The target is the bacterial ATP-dependent Clp protease adapter protein ClpS.

Target sequence: MHDYKSEVDTRLVLPKMSKVVMLNDDYTTQDFVVSVLKDVFDKNTSEATNIMLEIHNNGRGICGIYTYDIAQTKANIAIQKSRQAGFPLRIIVEEE

Starting minibinder sequence: SERERRISRRIRELKREKARLLARFRAIGARGEGSGNMDEVLKILRVAEKVDAETFRLFAMLA

All structures and outcomes here are computed predictions, untested by experiment.

## Round 1: Both helices

What happens with K15→Q + L45→V + D52→P? Predicted binding is greatly reduced, and the starting design remains the baseline. Originally, binder K15 has no steady partner, L45 rests on target T73, and D52 hydrogen-bonds to target T67. The variant cannot be placed reliably. Proline may disrupt helix 2, but its effect is not isolated.

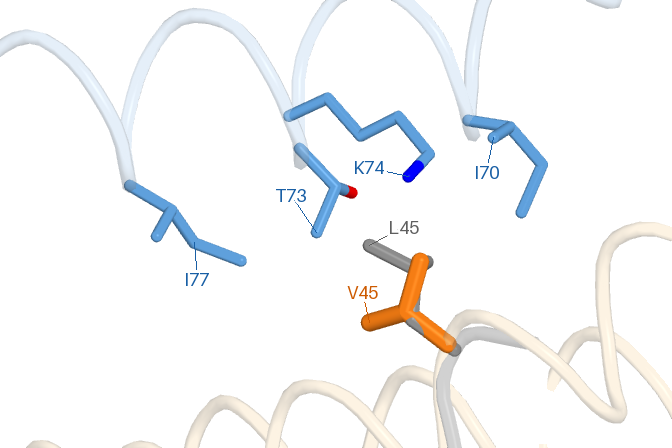
L45→V is shown with the old side chain gray, the new one orange, and target I70, T73, K74 and I77 blue. Each close-up shows one of several predicted models, with close polar atoms joined by dashes; a bond that most other predictions lack is treated as absent in the text.

## Round 2: Position 22

Does L22→M in helix 1 help? It is computed to be favorable and joins the baseline. Methionine lies against target D69 as leucine does, while binder I11 gains contact with target L12. The flexible side chain may let the helix settle differently.

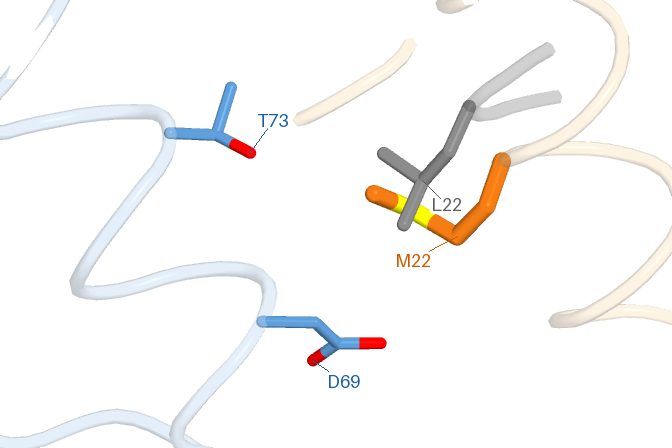
L22→M is shown beside target D69 and T73.

## Round 3: Positions 22, 48 and 49

How does M22→H + A48→I + E49→W fare across the two helices? Predicted binding is sharply reduced, so the baseline stays. There, binder M22 meets target D69, A48 grazes target I70, and E49 lies against target Y66 and I70 while forming a salt bridge with target K74. The variant has no dependable bound arrangement. Crowding and loss of the charge pair are plausible causes.

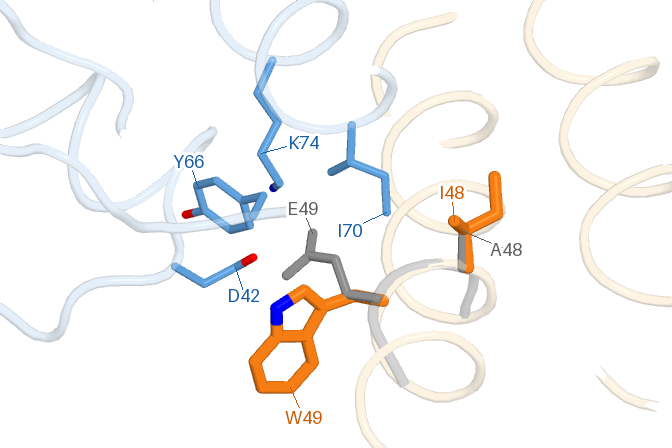
E49→W + A48→I is overlaid on the earlier pose, with target D42, Y66, I70 and K74.

## Round 4: A shorter acid

What does E49→D do in helix 2? This replacement is computed to be unfavorable and is dropped. Aspartate still touches target Y66 but loses target I70 and the K74 salt bridge. It has the same charge but, one carbon shorter, apparently lacks the reach.

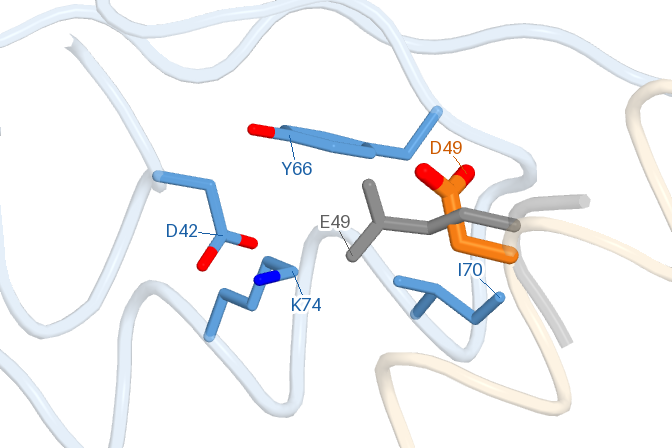
E49→D appears among target D42, Y66, I70 and K74.

## Round 5: Helices and loop

What about S8→K + E33→M + F56→R, in helix 1, the loop and helix 2? Predicted binding is improved, and all three enter the baseline. Binder K8 keeps serine's contact with target L12 and adds a salt bridge to target D9. Where glutamate has no steady partner, M33 meets target Q80 through packing and a backbone hydrogen bond. R56 retains phenylalanine's contacts with target L14 and M17, loses target T67, and hydrogen-bonds to the target's P15 backbone. The credit cannot be assigned to any one replacement.

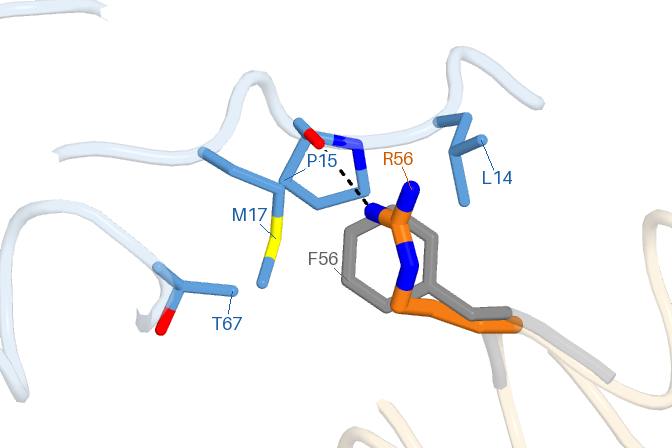
F56→R is shown with target L14, P15, M17 and T67.

## Round 6: Positions 8, 22 and 33

Does K8→I + M22→F + M33→Q, in helix 1 and the loop, make a difference? Predicted binding is essentially unchanged, and the baseline stands. Binder I8 keeps target L12 but lacks the salt bridge, Q33 lets go of target Q80, and F22 reaches target I70 as well as D69. Gains and losses may cancel.

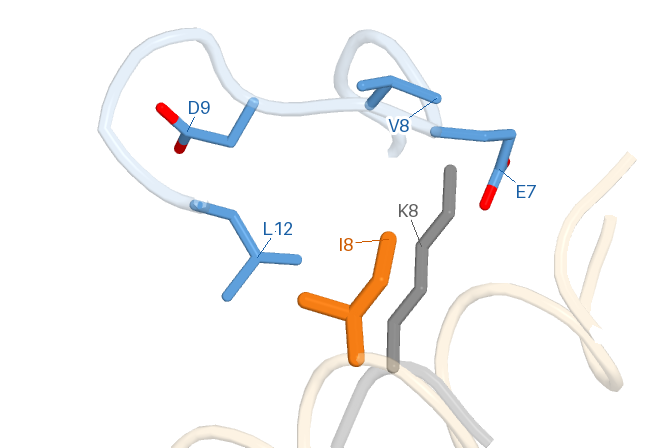
K8→I appears near target E7, V8, D9 and L12.

## Round 7: Position 38

How does helix 2 take M38→K? Predicted binding is reduced, so methionine stays. It only brushes target Q80 and K81, whereas lysine presses against K81 and hydrogen-bonds to target Q84. Binder M33 also loses its packing against target Q80. That loss, or having two lysines close together, may outweigh the new bond.

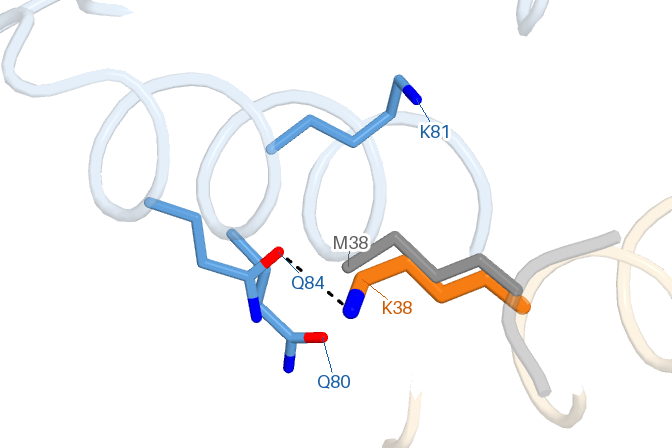
M38→K is drawn with target Q80, K81 and Q84.

## Round 8: Position 12

What follows from R12→L in helix 1? It is computed to be about neutral and is not kept. Arginine skims target L12, while leucine lies against target V8, R11 and L12. Binder R16, however, approaches target R11, and their like charges may offset the added packing.

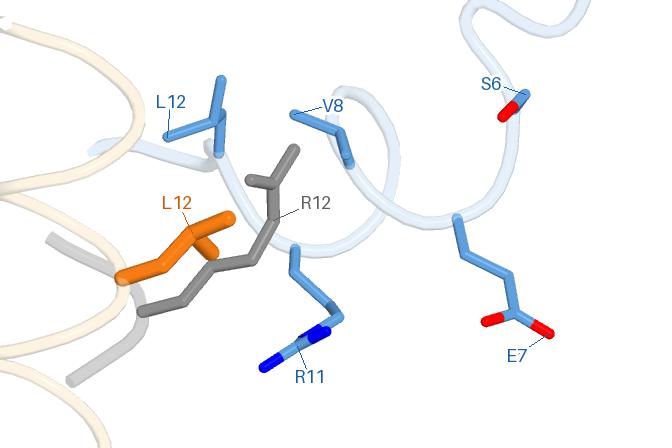
R12→L is shown near target V8, R11 and L12.

## Round 9: A small polar residue

Does E49→S suit helix 2? Predicted binding is reduced, and glutamate stays. Serine only grazes target Y66, I70 and K74, with no salt bridge, and contacts elsewhere are both gained and lost. Together with the aspartate result, this suggests that reaching target K74 matters more than escaping the like charge of target D42.

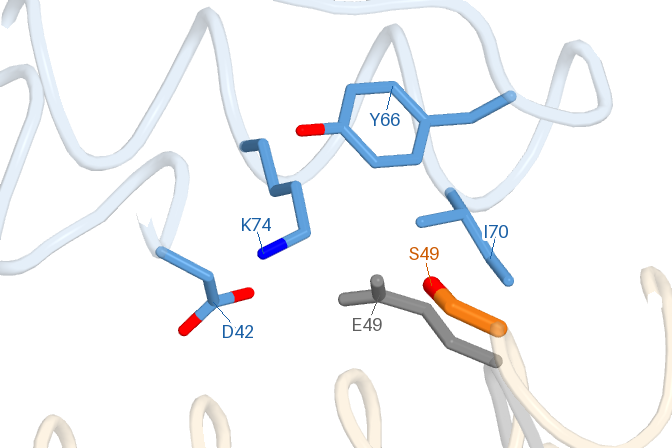
E49→S is drawn among target D42, Y66, I70 and K74.

## Round 10: Position 41

What is the effect of V41→M in helix 2? The replacement is computed to be favorable and is carried forward. Valine lightly touches target I77, while methionine has no steady contact here. Binder F25 gains target I77, but K18 loses its hydrogen bond to target T67 and M22 leaves target D69. These contacts do not clearly explain the gain.

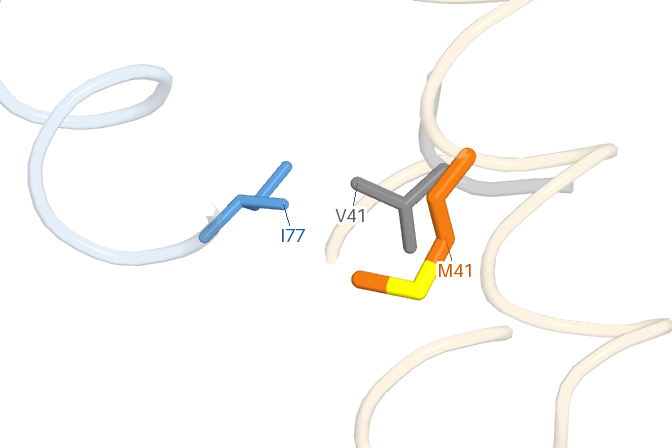
V41→M is shown with target I77.

## Round 11: Position 52

How does D52→Y in helix 2 compare? It is computed to be strongly unfavorable, leaving the baseline intact. Tyrosine lies against target P15 and T67 and removes a like charge near target D69. However, aspartate's hydrogen bond to target T67 disappears, as does binder R56's bond to the target backbone. A short hydrogen-bond acceptor seems to fit better than a bulky ring.

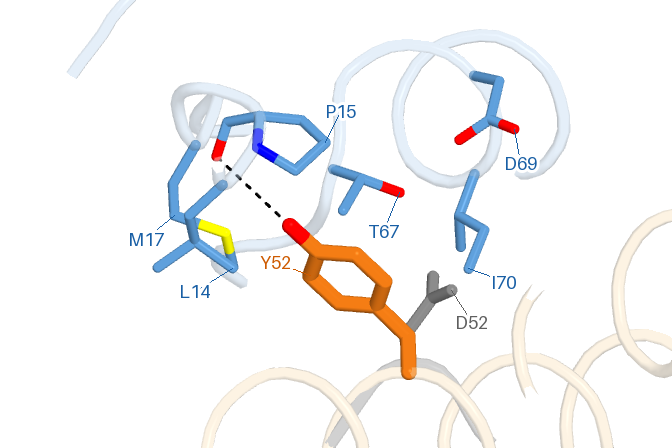
D52→Y appears with target P15, T67, D69 and their neighbors.

## Round 12: Position 4

Does E4→Q, early in helix 1, matter? Predicted binding is about the same, and glutamate is retained. Neither side chain steadily engages the target, so this charge probably has little influence.

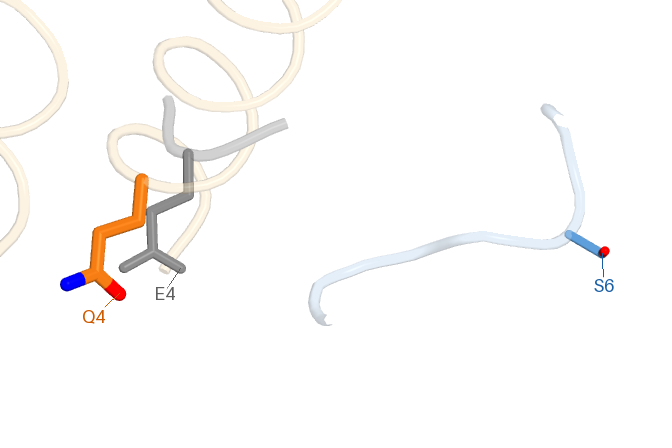
E4→Q is drawn with target S6.

## Round 13: The loop

What comes of M33→L in the loop? It leaves predicted binding practically unchanged, and the baseline keeps methionine. Both side chains rest against target Q80, and binder K18 regains its hydrogen bond to target T67. Either hydrophobic residue appears able to serve.

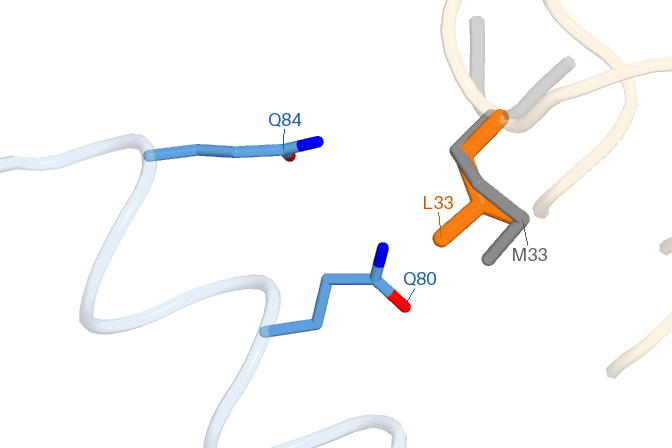
M33→L is shown beside target Q80 and Q84.

## Round 14: Position 42

How does L42→D in helix 2 turn out? Predicted binding is greatly reduced, so leucine stays. It nestles against target V40 and I77, whereas aspartate holds neither. Binder M38 also loses target I77 and K81, and R46 loses its bond to the target's D39 backbone, although binder M22 and L45 gain contacts. A short, charged side chain likely suits this nonpolar patch poorly.

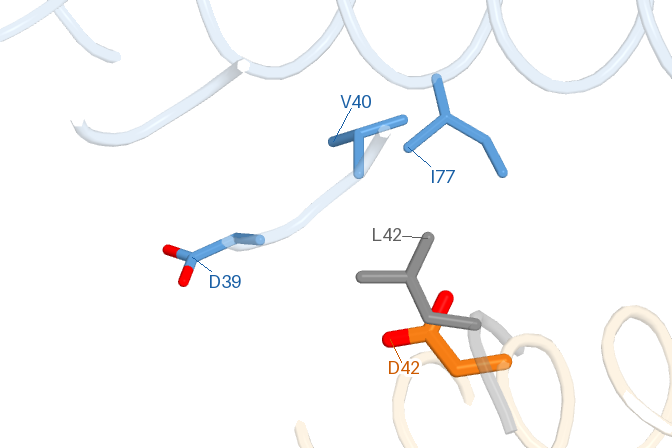
L42→D appears with target D39, V40 and I77.

## Round 15: Along helix 1

What does K15→Y + K18→S + M22→F bring? The combination is computed to be unfavorable and is set aside. Binder position 15 shifts its hydrogen bond along the target backbone from R11 to V13. F22 lies against target D69 and I70, where methionine only brushes target I70 and T73. S18 loses lysine's salt bridge to target D69 and its contact with target I70, a plausible cause that is not tested alone.

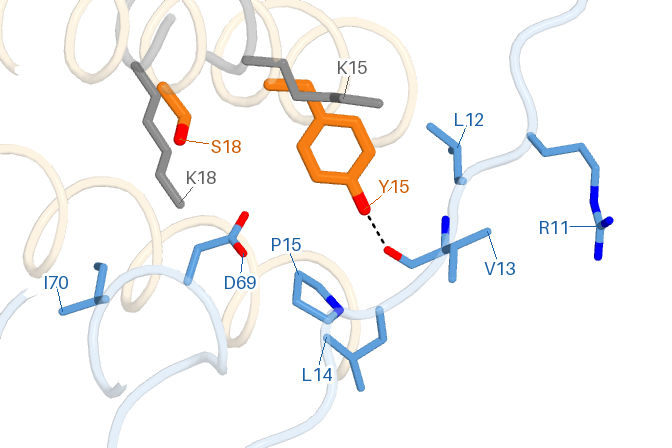
K15→Y + K18→S is shown with target residues including R11, V13, D69 and I70.

## Round 16: Position 25

What happens with F25→V in helix 1? Predicted binding is improved, making this the baseline. Phenylalanine covers target T73 and I77, while valine scarcely reaches T73. Elsewhere, binder K15 hydrogen-bonds to the target's V13 backbone, K18 bonds to target T67, and M22 returns to target D69. Less bulk may let the helix seat better.

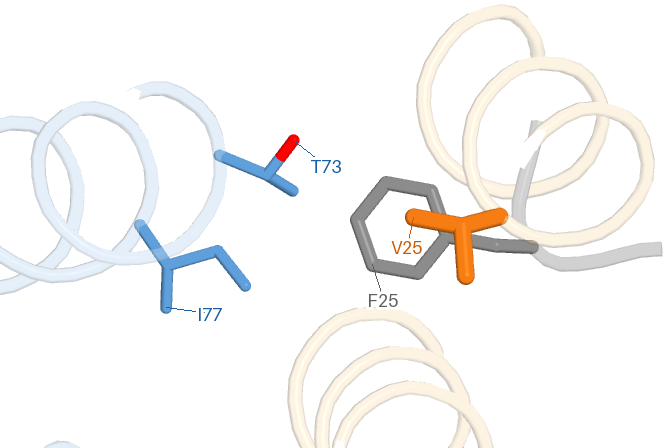
F25→V is drawn beside target T73 and I77.

## What the predictions favor

The best design carries S8→K + L22→M + F25→V + E33→M + V41→M + F56→R. Its predicted binding is greatly improved over the start, and its interface is modelled with confidence.

Final sequence: SERERRIKRRIRELKREKARLMARVRAIGARGMGSGNMDEMLKILRVAEKVDAETRRLFAMLA

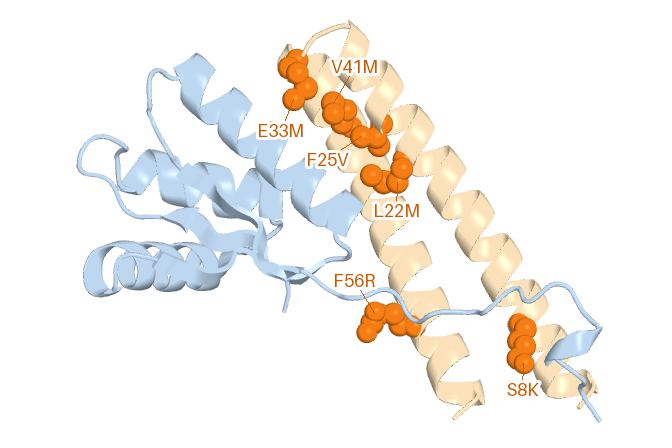
The final complex shows the target in pale blue and the binder in pale orange, with side chains that differ from the start as orange spheres.

The predictions favor hydrophobic side chains at binder positions 33, 38, 41 and 42, around target I77, with the clearest evidence for L42. Binder M22, L45 and A48 cover target I70, while binder K8, I11 and F59 meet the target loop around L12. At position 25, valine is preferred to phenylalanine.

The favored polar contacts appear to depend on reach: long E49 for target K74, and short D52 for target T67. Binder K18 and R46 pair with target D69 and D42, respectively, and R56 bonds to the target's P15 backbone, though none of these three is tested alone. The predictions argue against shortening binder E49, or placing a bulky ring at 52, an acid at 42 or lysine at 38.